# A nanobody against Clostridium ribosomal protein L7Ae

The nanobody covers a patch of Clostridium ribosomal protein L7Ae made up of a helix face, the adjoining loop and strand, and part of a second helix near the C terminus. The structures are models, and every effect described comes from a computed assessment of the interface rather than from measurement.

Target sequence: MNNKFYNFLNITRKSGNVLIGYNKCEDAIKHGKMKLVMMTEDLSQNSKDKFTKYCYDRDITIIRDMDKEELNAYLCSKEIKIIGITDENMSNKLLDLWRTTNN

Starting nanobody: QVQLVESGGGVVQTGDSLMLSCTVSGHTSSPEVMGWFRQTPRKQREFVAAITRPDLKTIYGNSVKGRFTVSRDNAKNMVYLRMNSLKPEDTAVYFCAVQQSVISRNGDPEFYEYWGQGTQVTVSS

Structure prediction before any mutation:
Amino acid sequence: MNNKFYNFLNITRKSGNVLIGYNKCEDAIKHGKMKLVMMTEDLSQNSKDKFTKYCYDRDITIIRDMDKEELNAYLCSKEIKIIGITDENMSNKLLDLWRTTNN
Amino acid sequence: QVQLVESGGGVVQTGDSLMLSCTVSGHTSSPEVMGWFRQTPRKQREFVAAITRPDLKTIYGNSVKGRFTVSRDNAKNMVYLRMNSLKPEDTAVYFCAVQQSVISRNGDPEFYEYWGQGTQVTVSS
């Protein structure tokens, strides 16, 4: 159960540190603002490959195959396929929560 | 289940070359990052090299840069480590490992989800 992860993700969003969507995430990566990227399982392979390359080149961690229904339920949406975290401390906490829950 | 099997380890002389290989099975697609680590009894596991799928980018640990080459064959789901100019300090158990759902350039073992059993490389004086 990922309640701690998604609860903290909502706190992160409310603090203004979550970017949603392809264009915002791409811009933030290119301008050195991005700390963590998360992609749903149904993002196209071409987009996954593109963002994986961008992030790897810039030492940004990626979570590649999030469950789209869980993510969108917690964010009260149906259409989110990619989000980014722009705060370093919050990104580290989210990553720790992700690894603990999914190990 | 994903399984990794290393081969090619053995005993060689200082200055020799050796090639390790690792086969990844039990997955429907090639892993995004394939890497090599090594461990001696007195030290923590050391990052050796990694190679990515999208554009075959390589990263090397400082102690092996210029001497080791990592490569992969995505059709066979294999990763290789060619080790040239071997030194006694290269003696270790070498592990292959993969990243699948979490991708990071960080050489921290905690970012690697699946590991092989390891193969011994011993370099004699």

Residues are numbered sequentially along each chain, not by an antibody scheme. Each round alters the current lead, initially the starting nanobody.

## The three CDR loops

Round 1 changes V to A at position 33, R to P at 53 and S to A at 104, and underperforms in silico. The binder loses a salt bridge to target D49, a hydrogen bond to target T61 and a light touch on target Y56. Any of these losses could be responsible.

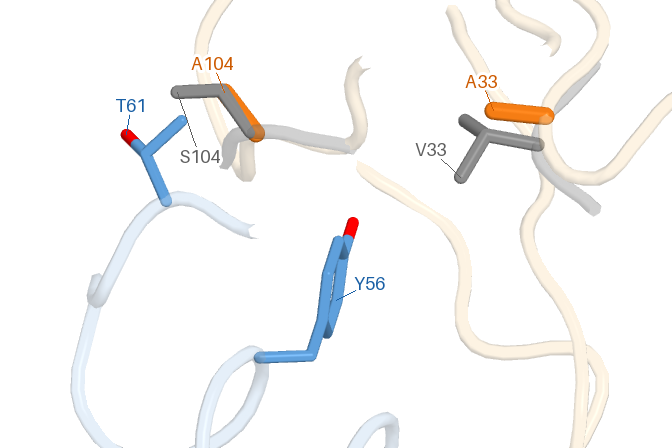
Changes at binder positions 33 and 104 beside target Y56 and T61, with old side chains gray, new ones orange and target residues blue. Throughout, dashed lines are the polar contacts of just the one model drawn; the discussion ignores those that don't recur across predictions.

In round 2, S to E at position 101 is strongly disfavored by the calculation. The backbone hydrogen bond to target R64 survives, but binder R105 loses its bond to the target D57 backbone. These contacts do little to explain so large a drop.

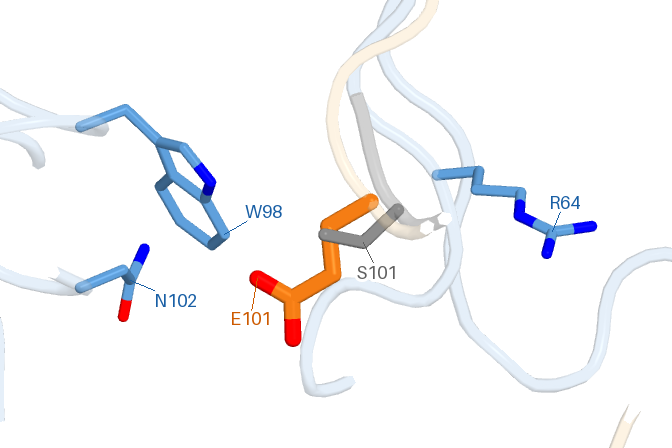
S to E at position 101, with target R64, W98 and N102.

Round 3, R to Y at position 105, comes out ahead in the prediction and becomes the current lead. Arginine lay against target Y56 and D59 and bonded to the D57 backbone, whereas tyrosine rests on C55 and Y56. Binder T52 also gains a hydrogen bond to target Y56. Closer packing on this helix may outweigh the polar contacts given up.

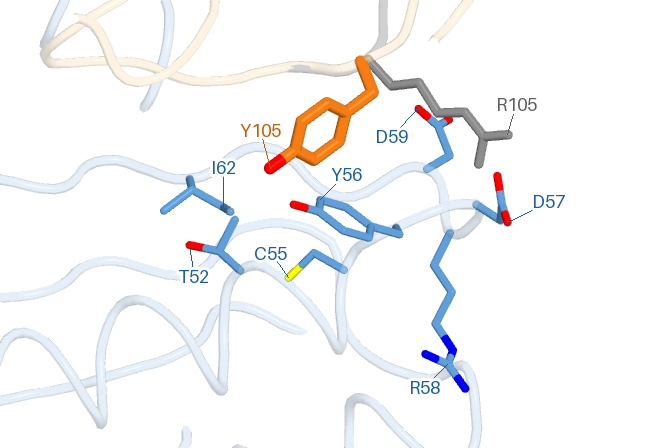
R to Y at position 105, with target C55, Y56, D57 and D59.

## The edges of the patch

D to N at position 55, in round 4, falls far behind in the prediction. Aspartate forms a salt bridge with target K53, which the neutral asparagine only grazes. Since the two side chains are similar in shape, the lost charge is the likely cause.

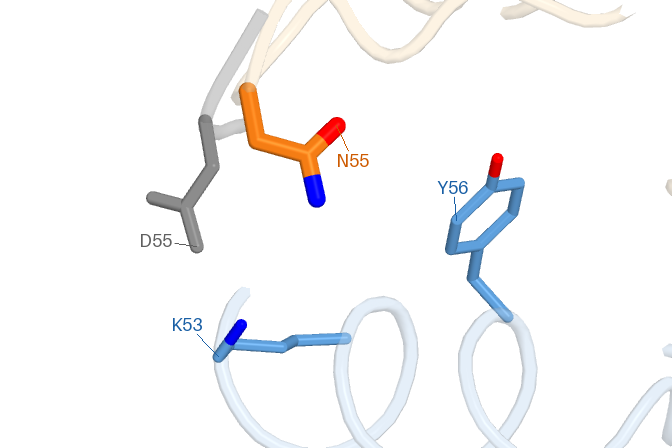
D to N at position 55, with target K53 and Y56.

Round 5 changes E to I at position 32, and the design is much less likely to bind, by the model. Isoleucine still lies against target R64 but cannot form glutamate's salt bridge. That pairing apparently matters more than relieving the repulsion from nearby target D49.

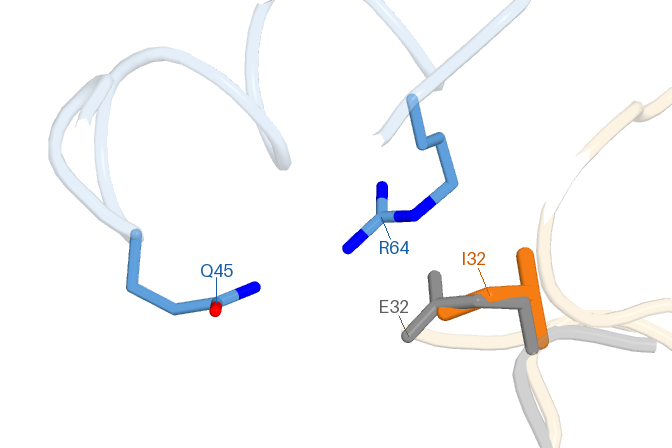
E to I at position 32, with target Q45 and R64.

In round 6, F to E at position 111 underperforms heavily in silico. The ring's packing against target T61, L95 and R99 gives way to a salt bridge with R99. An exposed ion pair seems a poor substitute for covering this partly nonpolar surface.

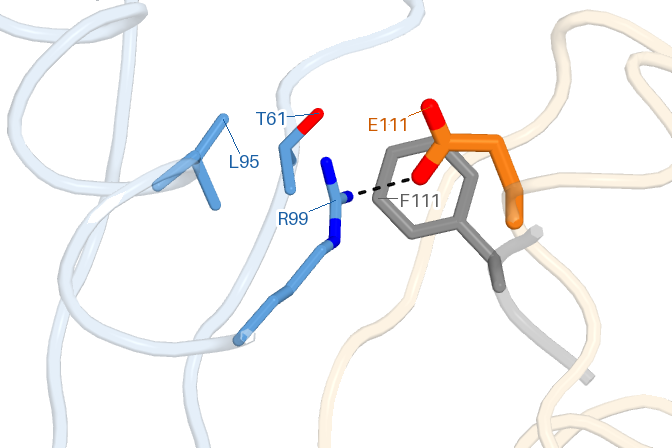
F to E at position 111, with target T61, L95 and R99.

Round 7, T to I at position 52, leaves the prediction essentially level, and the current lead stays. Isoleucine keeps the packing on target Y56 without threonine's hydrogen bond, suggesting that the bond is dispensable.

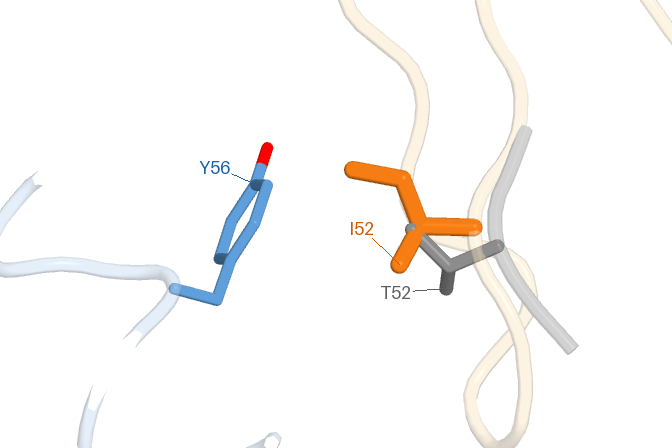
T to I at position 52, with target Y56.

The calculation strongly disfavors round 8, E to Y at position 32. Tyrosine hydrogen-bonds to target Q45 and D49 and lies against target T52 and R64. However, the salt bridge to R64 disappears, as does the one between binder R53 and target D49. The added neutral contacts apparently cannot replace these charge pairs.

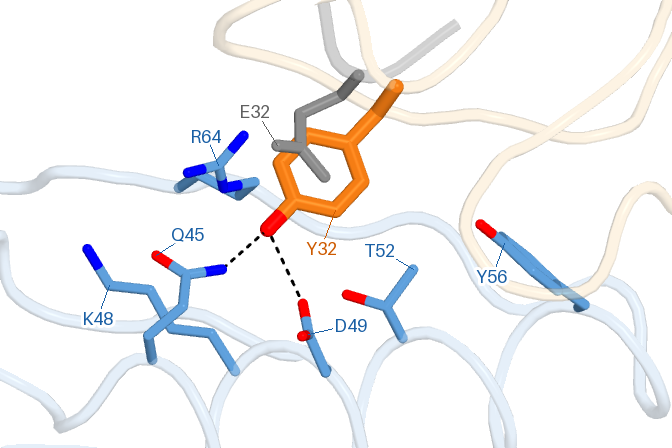
E to Y at position 32, with target Q45, D49, T52 and R64.

## CDR2 on the helix and CDR3 along the strand

Round 9 changes P to I at position 54 and I to V at 103. The pair outperforms the current lead in silico and is carried forward. Binder I54 keeps proline's packing on target D49, T52 and K53 and adds a backbone hydrogen bond to Y56, plausibly using the amide hydrogen that proline lacks. Binder V103 preserves the backbone bond to target I62. Neither change is tested alone.

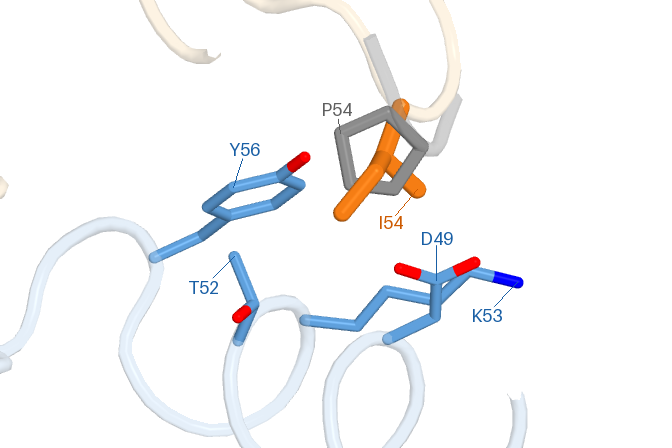
P to I at position 54, with target D49, T52, K53 and Y56.

Round 10 combines T to I at position 52, D to F at 55 and V to F at 102, and comes out behind. Binder F102 settles against target I63, L95, W98 and R99, where valine made only glancing contact. Meanwhile, the salt bridges from binder 55 to target K53 and from binder K57 to target D57 vanish, which may mask any benefit from the new packing.

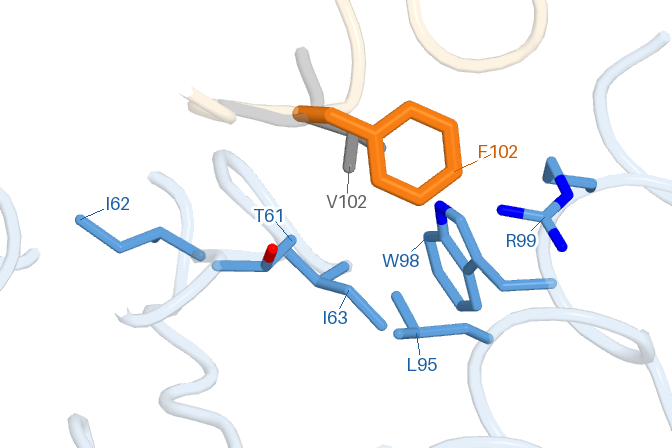
V to F at position 102, with target I63, L95, W98 and R99.

Round 11 changes Q to W at position 100, S to Q at 101 and Y back to R at 105. The result is more likely to bind, by the model, and becomes the current lead. Binder Q101 adds packing on target R64 and W98 and hydrogen bonds to the R64 and D65 backbone. Binder R105 regains its contacts with target D57 and D59, while W100, like its predecessor, only brushes R64. Glutamine's reach is a plausible contributor, but the three effects cannot be separated.

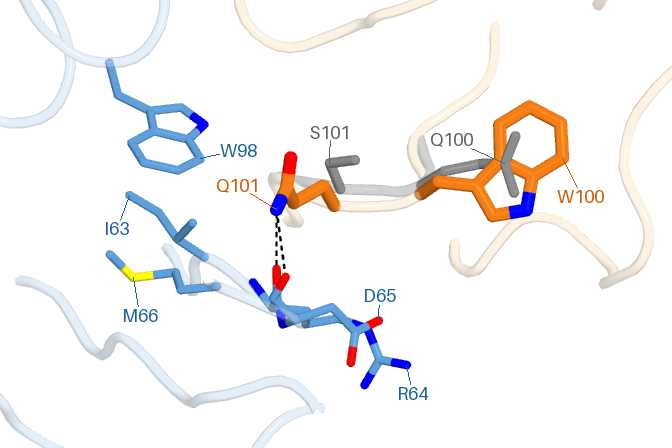
Changes at binder positions 100 and 101, with target R64, D65 and W98.

In round 12, S to V at position 104 with F to P at 111 is disfavored by the calculation. Valine still touches target T61 but has no hydroxyl to bond with it, and proline loses the ring's contact with target R99. Both losses may contribute.

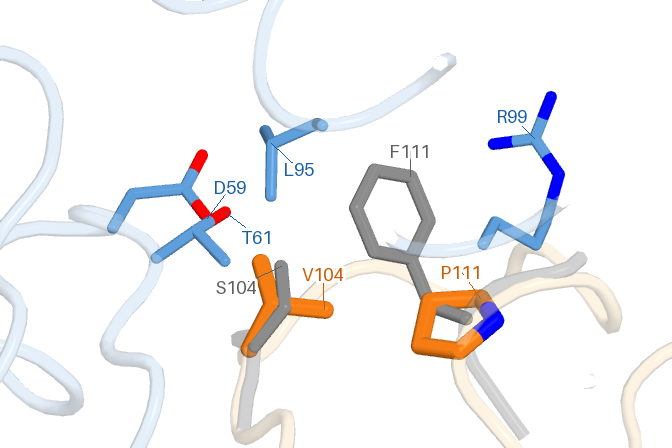
Changes at binder positions 104 and 111, with target T61, L95 and R99.

Round 13, V to F at position 103 with N to L at 106, lands far behind in the prediction. Phenylalanine keeps the backbone bond to target I62 but packs on target T52 and R64 in place of Y56. Binder I59 and R105 also leave Y56, suggesting that the bulky ring disturbs its neighbors. Leucine loses asparagine's faint contact with target D59.

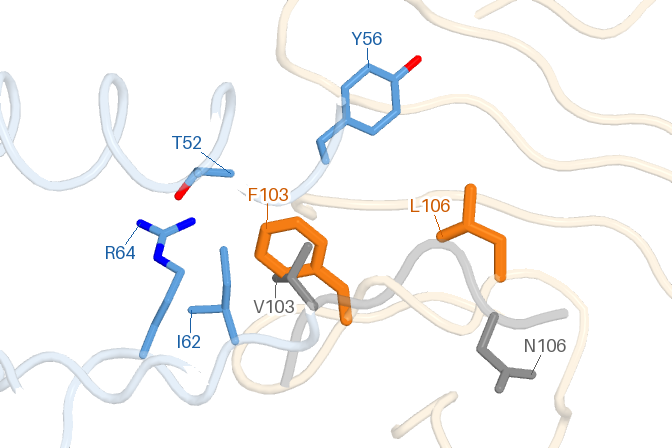
Changes at binder positions 103 and 106, with target T52, Y56, I62 and R64.

With V to E at position 103, round 14 is much less likely to bind, by the model. Glutamate gains a salt bridge to target R64 but gives up valine's packing on Y56 and I62, and binder V33 and I59 also lose Y56. A charge probably fits poorly in this nonpolar cluster.

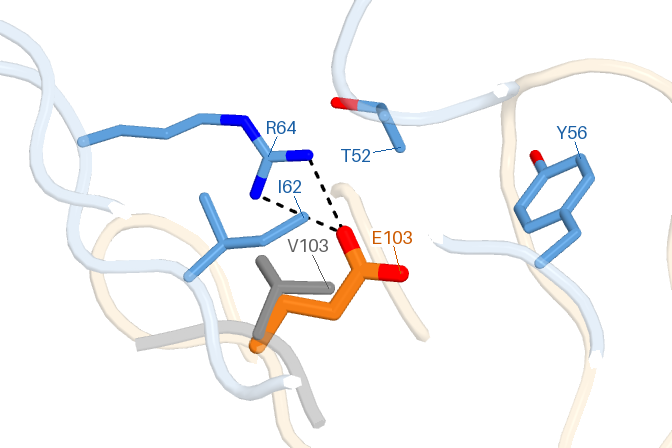
V to E at position 103, with target Y56, I62 and R64.

## CDR1 and the surroundings of target Y56

Round 15, E to D at position 32, underperforms in silico. Aspartate keeps the same contacts, including the salt bridge to target R64, which may be why it costs less than isoleucine or tyrosine did. Its shorter reach could make the pairing less favorable.

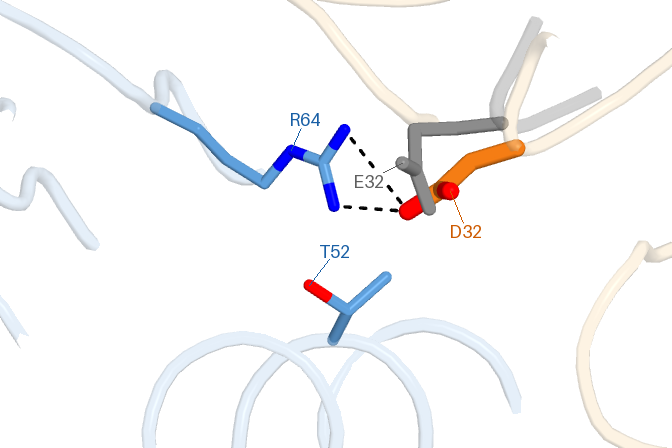
E to D at position 32, with target T52 and R64.

Round 16 changes V to Y at position 33 and T to V at 52, and is strongly disfavored. Binder V52 still packs on target Y56, but Y33 scarcely meets it and binder V103 loses it. Because isoleucine was tolerated at 52, the tyrosine is the likelier cause.

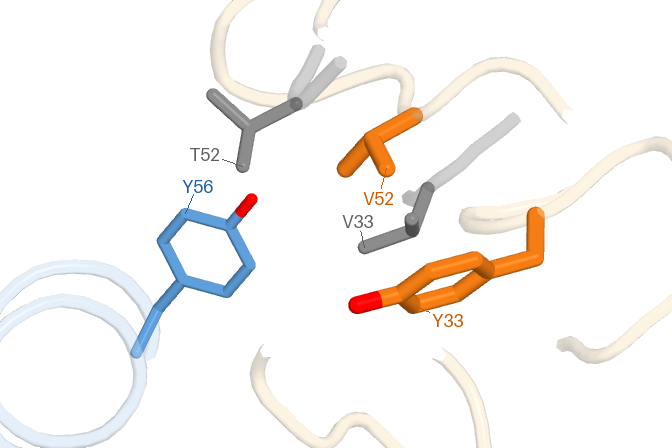
Changes at binder positions 33 and 52, with target Y56.

In round 17, V to W at position 33, V to I at 102 and V to F at 103 together come out far behind. Both new rings pack on target Y56, and binder I102 reaches target W98 and R99, but binder I59 loses Y56. Crowding around that tyrosine is a plausible explanation.

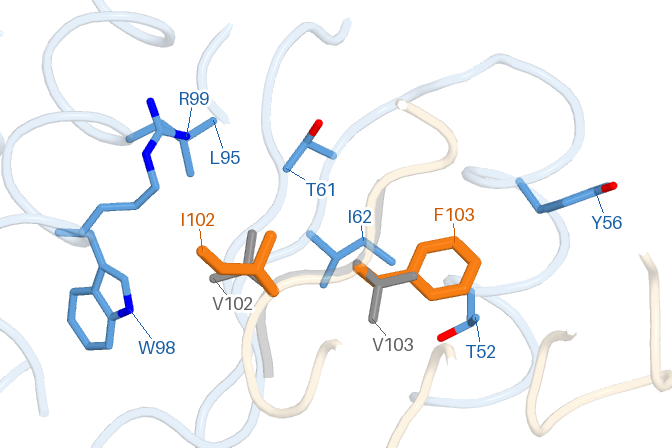
Changes at binder positions 102 and 103, with target Y56, I62, W98 and R99.

Round 18 changes V to Q at position 33, K to E at 57 and R to Y at 105, and is less likely to bind, by the model. Binder Q33 loses target Y56, and binder E57 forfeits the salt bridge to target D57. Binder Y105 again packs on target C55 and Y56. As that change was favored alone in round 3, its companions or the altered background probably account for the decline.

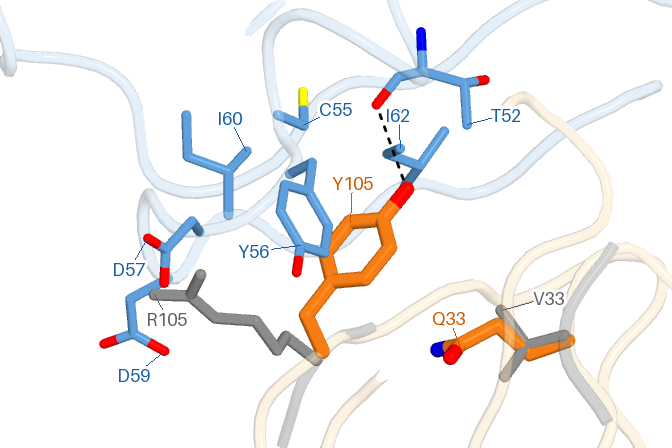
Changes at binder positions 33 and 105, with target C55, Y56, D57 and D59.

## The complete interface

The best design overall comes from round 11 and far outperforms the start in silico, with a confidently predicted interface. It differs from the start by I54, W100, Q101 and V103.

Final nanobody: QVQLVESGGGVVQTGDSLMLSCTVSGHTSSPEVMGWFRQTPRKQREFVAAITRIDLKTIYGNSVKGRFTVSRDNAKNMVYLRMNSLKPEDTAVYFCAVQWQVVSRNGDPEFYEYWGQGTQVTVSS

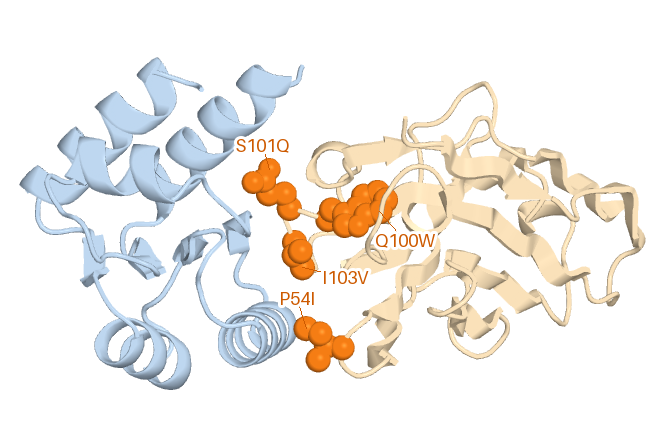
The final complex, with the target pale blue, the binder pale orange and side chains that differ from the start as orange spheres.

The predictions favor close packing around target Y56 by binder V33, T52, I59 and V103, with isoleucine also tolerated at 52. Every design with an aromatic ring at 33 or 103 falls far behind, although each carries other changes too. At 105, either arginine or tyrosine can cover Y56, and the preference may depend on the surrounding residues.

Around this center, the model favors complementary charges. The clearest cases are glutamate at binder 32 for target R64 and aspartate at 55 for target K53, with support from binder R53 facing target D49 and binder K57 facing target D57. CDR3 pairs with the target strand through backbone bonds at 101 and 103, while binder S104 bonds to target T61 and binder F111 covers target R99. The calculations argue against removing the acids at 32 and 55, and against glutamate at 101, 103 or 111, even where it creates a new salt bridge.